A phenylalanine in the C-terminal tail of RsfS, a ribosomal silencing factor from Alphaproteobacteria, marks a site shared between that tail and a helix near the N-terminus. The binder here was a nanobody, numbered sequentially rather than by an antibody scheme. Nothing was made or assayed, so all structures and binding effects are predictions.

Target: MTEQKTSIHTNNDLLKILADVVEILHGKKAQDIKVLDLTKKSAFASYLVIATGASTRQVYALYQYIEKYFKEKSIFPHVEGTSASEWVLLFAEDIVIHLFIPDMREFYELDRIWHKGDNLIEFPTTETV

Starting nanobody: QVQLQESGGGLVQAGGSLRLSCAASGSNFSNSLWGWYRQAPGKQREFVAISTPKIVLIAGSVKGRFTISRDNAKNTVYLQMNSLEPEDTAVYYCNVGDETPNYWGQGTQVTVSA

Structure prediction before any mutation:
């Protein structure tokens, strides 16, 4: 029997962090936000968030907002790719976040690789591009 | 002193509908994260739908079939479940989570017969 007492509290706490990350991305006008549930798969992480910034400048800004959010909760994410900001990765609290400019997102197709079956978490969106 | 009471569960045939309700007392949660979770026998508890004041997340397994809504005046969250399948059989739990503390209901059984 597997116990998860050493993870961050409960799945509910992780989902609160996930919802906050999605809210930040949505509120800061990130495009094409996808959230994938990996909890039933081979798991380097529980949740995968993929979003697009219109430019490297927006990708960098989105990264800063999310890093600030984590640091305010005393969470220190592993971050890669900020110098070019064409593709920025943040990993924290069993959540992996990928921020792409459009060309890099199309080229790597991460959402196609990880979207299997019914693992795409839906969120209602009235966002405009 | 906070209490959550789920209601609306029961036995329903496949293809049917149920509406779950969860009313909170002891505090106002209009600015809080509310959620519905479920646990089937022999499985881990999984999220079904969550609502913040601004955004809703819905699990892919219930996409297009379940909707979550809230009534802040009644301090209540709802789960509308349509096109129910036997795989939806579980105990459904309500949760409301501000920062701290985080509160759970006792659960309501939903059983979907083939």
């Amino acid at each position: 029997m597997t116990e998860q007492k050493t993870s961050i509290h409960t799945n509910n706490d992780l989902l609160k962090i996930l919802a906050d990350v999605v809210e930040i991305l949505h509120g800061k006008k990130a495009q094409d936000i996808k959230v994938l549930d990996l909890t039933k798969k081979s798991a380097f992480a529980s949740y995968l968030v993929i979003a697009t910034g219109a430019s490297t400048r927006q990708v960098y800004a989105l990264y800063q907002y999310i890093e600030k959010y984590f640091k305010e909760k005393s969470i220190f994410p592993h971050v890669e790719g900020t110098s070019a900001s064409e593709w920025v990765l943040l990993f924290a609290e069993d959540i992996v976040i990928h921020l792409f400019i459009p060309d890099m997102r199309e080229f790597y197709e991460l959402d196609r690789i990880w979207h299997k079956g019914d693992n795409l978490i839906e969120f209602p969106t009235t966002e405009t591009v | 002193q906070v209490q959550l009471q789920e209601s609306g569960g029961g036995l329903v045939q496949a293809g049917g509908s149920l509406r779950l309700s969860c009313a909170a007392s002891g505090s106002n949660f209009s600015n809080s994260l509310w959620g519905w979770y479920r646990q089937a026998p022999g499985k881990q508890r999984e999220f079904v739908a969550i609502s913040t004041p601004k955004i809703v997340l819905i699990a892919g397994s219930v996409k297009g079939r379940f909707t979550i809504s809230r009534d802040n005046a009644k301090n209540t969250v709802y789960l509308q479940m349509n096109s129910l399948e036997p795989e939806d059989t579980a105990v459904y739990y309500c949760n409301v989570g501000d920062e701290t503390p985080n509160y759970w209901g006792q659960g309501t059984q939903v059983t979907v017969s083939a």

Mutations always refer to the nanobody. Each step was built on and compared with the reference, the best design up to that point.

The first step combined L57N and I58F in CDR2. Leu57 had rested against the target's Leu18, Ala19, Ile121 and Phe123, while Ile58 shared a backbone hydrogen bond with its Glu122. Predicted affinity decreased sharply, and no reliable binding mode emerged. A polar amide probably suited that greasy patch poorly, though two mutations were involved.

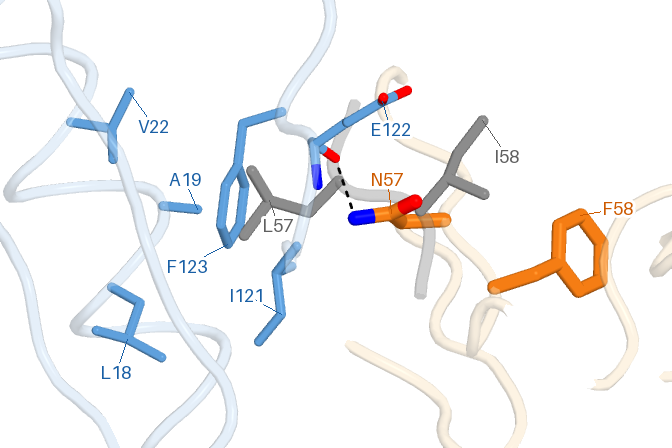
L57N and I58F near target Leu18, Ile121, Glu122 and Phe123, with old side chains gray, new ones orange and target residues blue. Here and below, any dashes link polar atoms that lie close in one sampled model; only those that persist from model to model count as bonds in the text.

Next came I50L with L57R, changing the contact with target Leu15 along with the one at the hydrophobic patch. The pair was predicted to weaken binding severely. The nanobody could not be placed with confidence, plausibly because of a charge among nonpolar side chains.

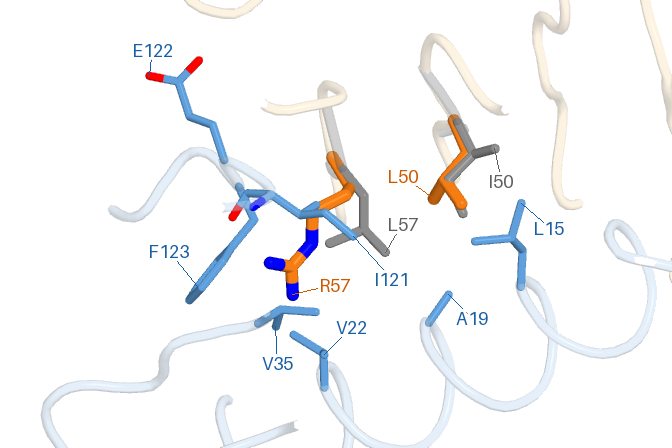
I50L and L57R laid onto the earlier pose, near target Leu15, Ala19, Ile121 and Phe123.

I58F was then tried alone, at the residue bonded to target Glu122. This variant was expected to be a weaker binder. Phe58 kept the backbone bond and leaned on target Pro124, but the nanobody's Val56 lost its hold on that proline. The ring may have crowded its neighbor, despite new hydrogen bonds elsewhere.

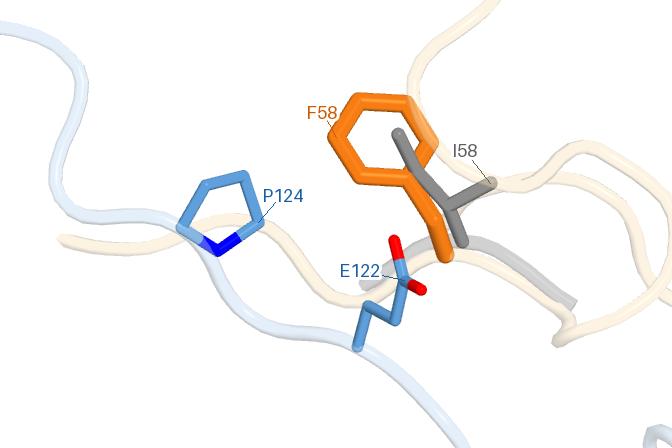
I58F beside target Glu122 and Pro124.

The following step paired V56G with P101N. Val56 had touched target Pro124, and Pro101 in CDR3 had no lasting contact. Predicted affinity increased, making this the reference. The pose shifted: Gly56 formed a backbone hydrogen bond with Pro124, and the nanobody's Thr52 and Lys54 gained bonds to target Thr126. Asn101 stayed free of steady contacts. Glycine may have let CDR2 lie closer to the tail, but the credit belonged to the pair.

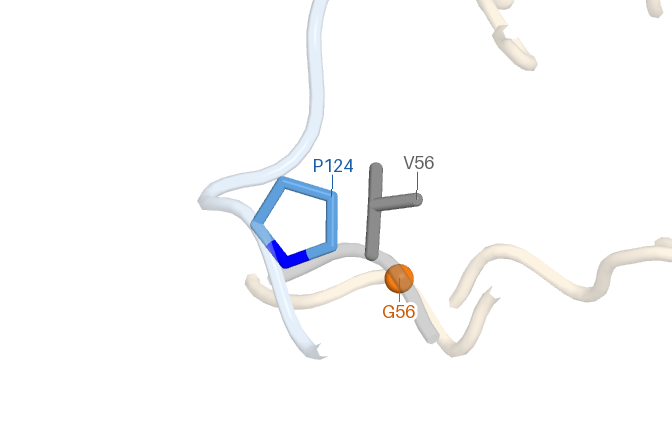
V56G beside target Pro124.

S51D and P53A altered two residues that only grazed target Thr126. Together they were predicted to destabilize the complex greatly. Neither replacement held a contact, the nanobody's Thr52 and Arg70 let go of Thr126, and its Ser69 left target Glu127. The original residues probably helped shape the loop.

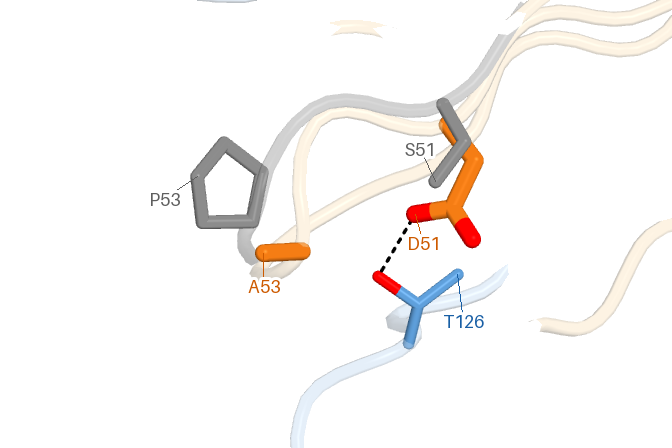
S51D and P53A near target Thr126.

G97L added a side chain at a CDR3 position with no regular target contact. It was predicted to strengthen binding and was carried forward. Leu97 settled against target Asp13, probably filling unused space beside the helix.

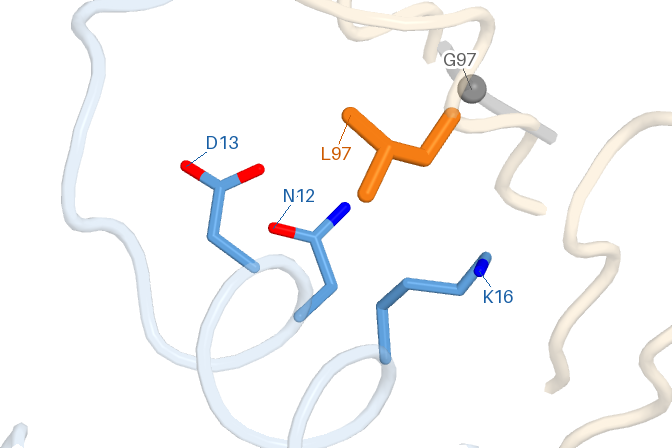
G97L near target Asn12, Asp13 and Lys16.

T52Q lengthened a residue with a backbone hydrogen bond to target Thr126. The variant was predicted to bind more weakly. Gln52 retained that bond, added others to target Lys16 and Asp20, and touched Ala19. However, the nanobody's Ile55 lost Ala19, and its Asn102 lost a bond to target Thr10. Exposed polar contacts compete with water and may not have repaid the displaced packing.

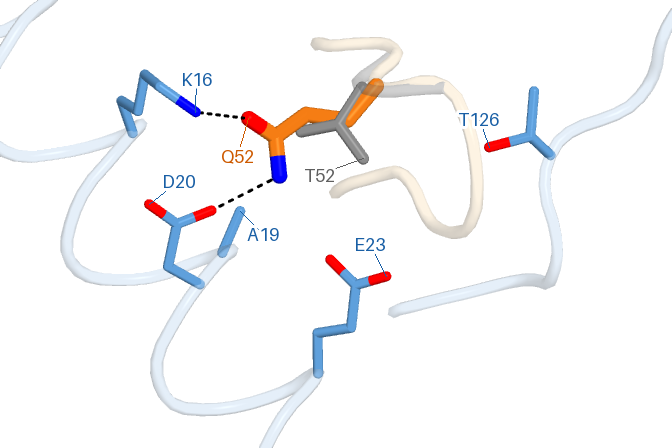
T52Q among target Lys16, Ala19, Asp20 and Thr126.

I58V trimmed one carbon from Ile58, which by now lay against target Glu122 and Pro124 as well as making its backbone bond. Predicted affinity decreased steeply. Val58 kept the bond and the proline contact but no longer packed against Glu122. With phenylalanine also disfavored, the position seemed to need a close fit, although one lost contact hardly explained so large a drop.

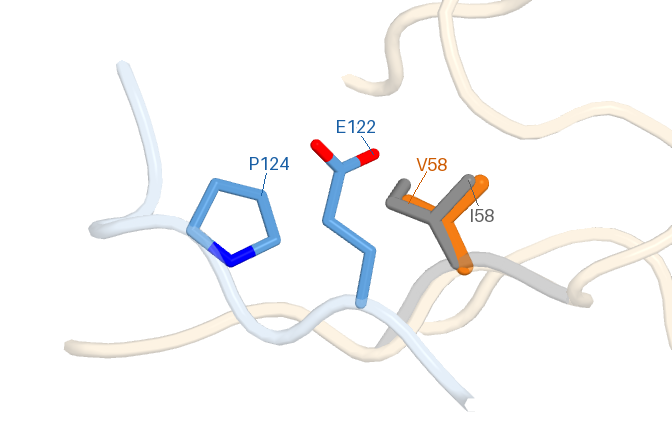
I58V beside target Glu122 and Pro124.

P53G and L57S were tested together, replacing a proline that brushed target Thr126 and the leucine in the patch around target Phe123. The result was expected to be a far weaker binder, with no dependable pose. Serine would leave the patch largely uncovered, and glycine may have loosened the loop.

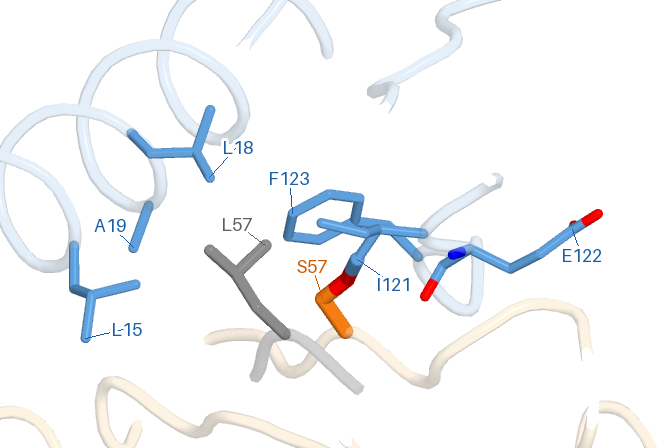
L57S among target Leu15, Leu18, Ala19, Ile121 and Phe123.

L57R by itself replaced the same contacts with target Leu18, Ala19, Ile121 and Phe123. It was predicted to destabilize the complex severely, again leaving no trustworthy pose. This step isolated position 57. Asparagine, serine and arginine differ widely in size, so the shared problem was probably polarity where the target offers a hydrophobic surface.

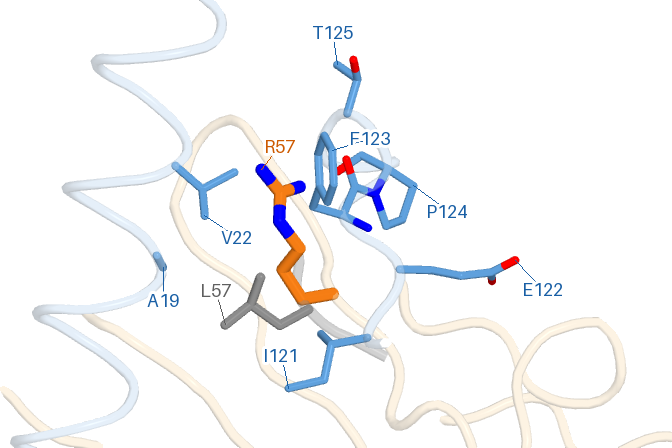
L57R laid onto the earlier pose, near target Ala19, Val22, Ile121 and Phe123.

Another step combined G56T and E99D. Gly56 had been paired backbone to backbone with target Pro124, while Glu99 had no stable partner. Binding was predicted to weaken greatly. Thr56 hydrogen-bonded to the proline's backbone, but the nanobody's Thr52, Lys54 and Ile55 each lost a bond to target Thr126. Asp99 made no steady contact. A branched side chain at 56, like the original valine, may have hindered the loop's approach.

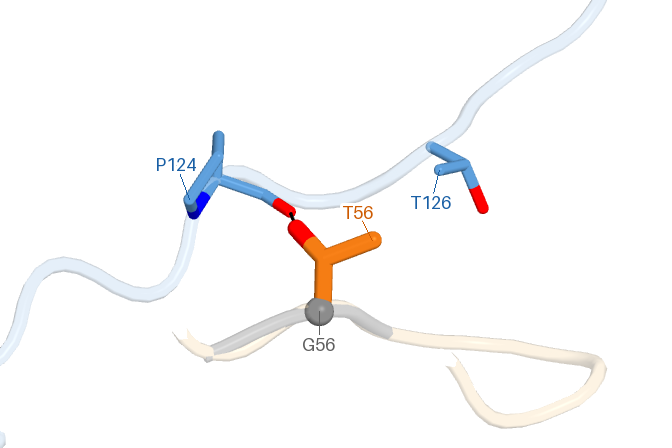
G56T near target Pro124 and Thr126.

G56T was also combined with I55Y. Ile55 had covered target Ala19, Val22 and Glu23 and made a backbone bond to Thr126. This design was predicted to bind much more weakly. Tyr55 reached target His26 and Thr125 but gave up Ala19 and Val22. Thr56 kept the backbone pairing with Pro124, while the nanobody's Ile58 lost its packing on target Glu122 and its Tyr78 left target Val129. Lost hydrophobic packing was a plausible cause, though the two effects could not be separated.

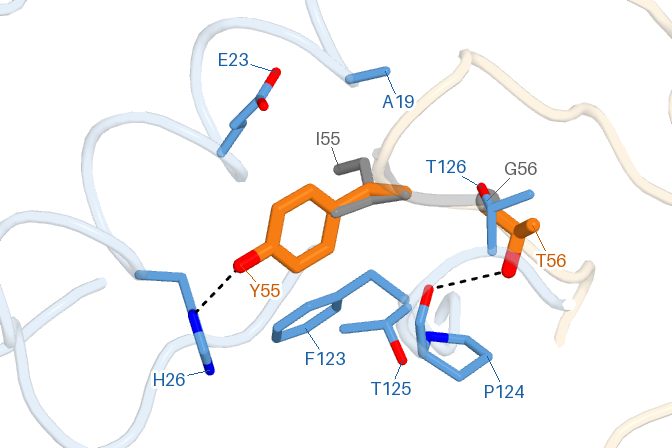
I55Y and G56T near target Ala19, Glu23, His26, Pro124 and Thr126.

L33V was joined with E99D, shortening both a CDR1 residue that touched target Lys16 and the unengaged CDR3 glutamate. The pair was predicted to stabilize the complex and became the reference. Val33 still met Lys16, Asp99 remained unengaged, and the nanobody's Tyr37 gained packing on target Asn12. That contact had also appeared in both G56T variants, so it explained little. Since E99D was tolerated here, threonine looked the likelier liability in the G56T and E99D pair.

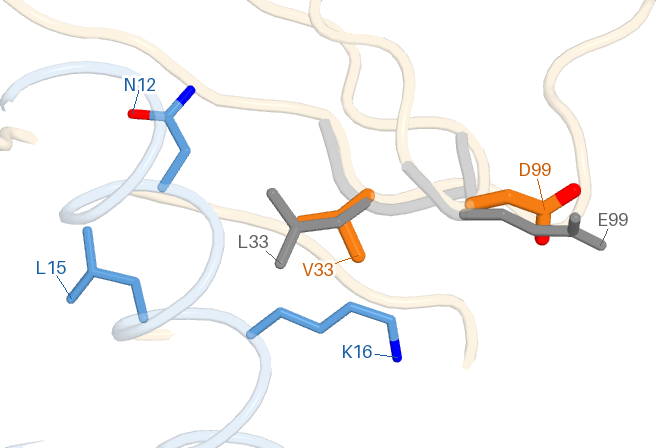
L33V and E99D, with target Asn12, Leu15 and Lys16.

S51P changed the serine that skimmed target Thr126. Predicted affinity decreased dramatically, and the complex had no well-supported pose. Proline restricts the backbone and removes its hydrogen-bond donor. Together with the aspartate variant, this suggested that Ser51 supported the shape of CDR2.

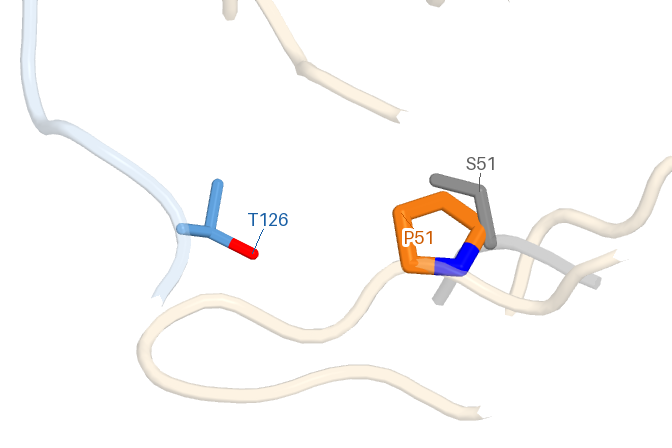
S51P near target Thr126.

T100V swapped a hydroxyl for a methyl at a CDR3 residue without a persistent contact. Predicted affinity was essentially unchanged, and the reference stayed. Val100 did not engage the target either, which probably explained the indifference.

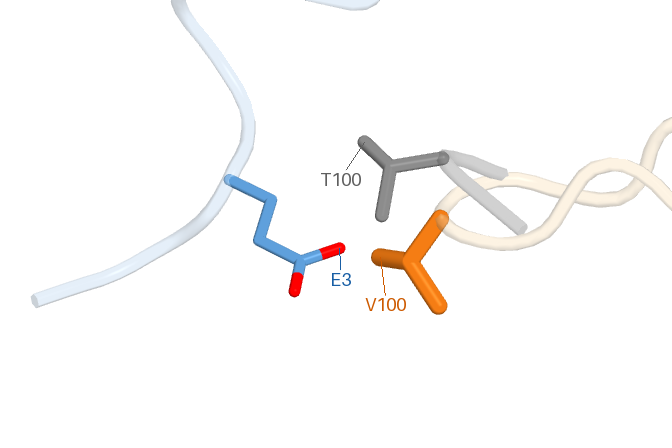
T100V with target Glu3.

N101P restored the starting proline in place of an asparagine that had no steady target contact. It was predicted to weaken binding substantially. Pro101 did not engage either, but the nanobody's Asn102 lost its bond to target Asn12, its Lys54 lost a salt bridge to target Glu23, and its Ile55 left target Ala19. New hydrogen bonds to Glu23 did not appear to compensate. Proline may have constrained CDR3 unfavorably, which suggested that P101N had contributed to the earlier gain alongside V56G.

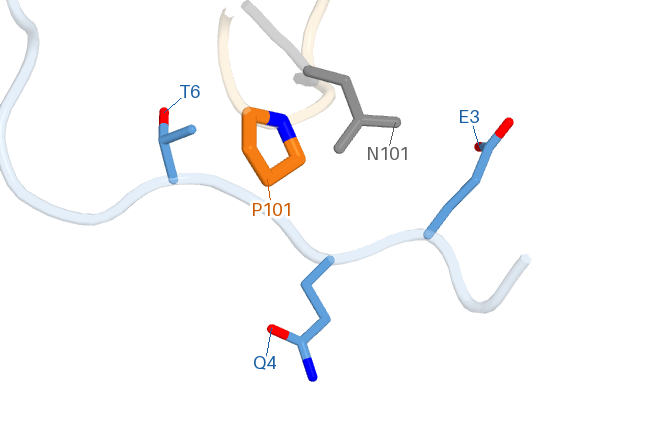
N101P with target Glu3, Gln4 and Thr6.

The best design overall carried L33V, V56G, G97L, E99D and P101N. It had a confidently modelled interface and was expected to be a much stronger binder than the starting nanobody.

Final sequence: QVQLQESGGGLVQAGGSLRLSCAASGSNFSNSVWGWYRQAPGKQREFVAISTPKIGLIAGSVKGRFTISRDNAKNTVYLQMNSLEPEDTAVYYCNVLDDTNNYWGQGTQVTVSA

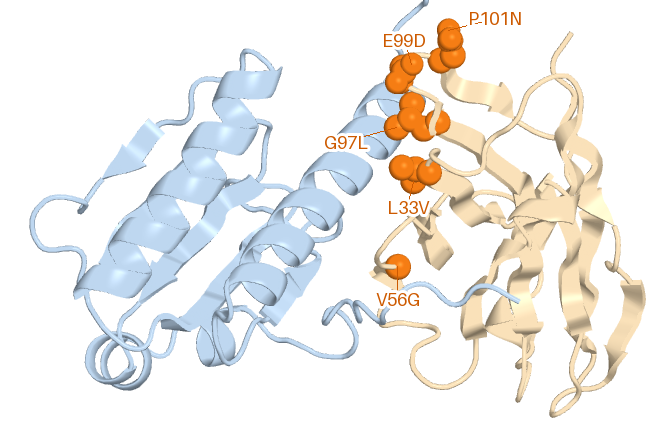
The final complex, with the target pale blue, the nanobody pale orange and side chains that differ from the start as orange spheres.

For this target, the predictions favored hydrophobic coverage between helix and tail. Leu57 occupied the patch formed by target Leu15, Leu18, Ala19, Ile121 and Phe123, flanked by the nanobody's Phe47, Ile50 and Ile55. They also favored backbone pairing along the tail, with nanobody Ile58, Gly56 and Lys54 meeting target Glu122, Pro124 and Thr126 respectively. Isoleucine was preferred at 58, and the best designs had glycine at 56. At the helix, leucine at 97 was favored against target Asp13 and Lys16, while nanobody Asn95 and Asn102 bonded to target Asn12.

The predictions argued against polar or charged residues at 57, valine or phenylalanine at 58, glutamine at 52, and proline at 51 or 101. Threonine at 56 and tyrosine at 55 were suspect too, though tested only in combinations. Extra hydrogen bonds were generally not favored when they came at the cost of existing packing.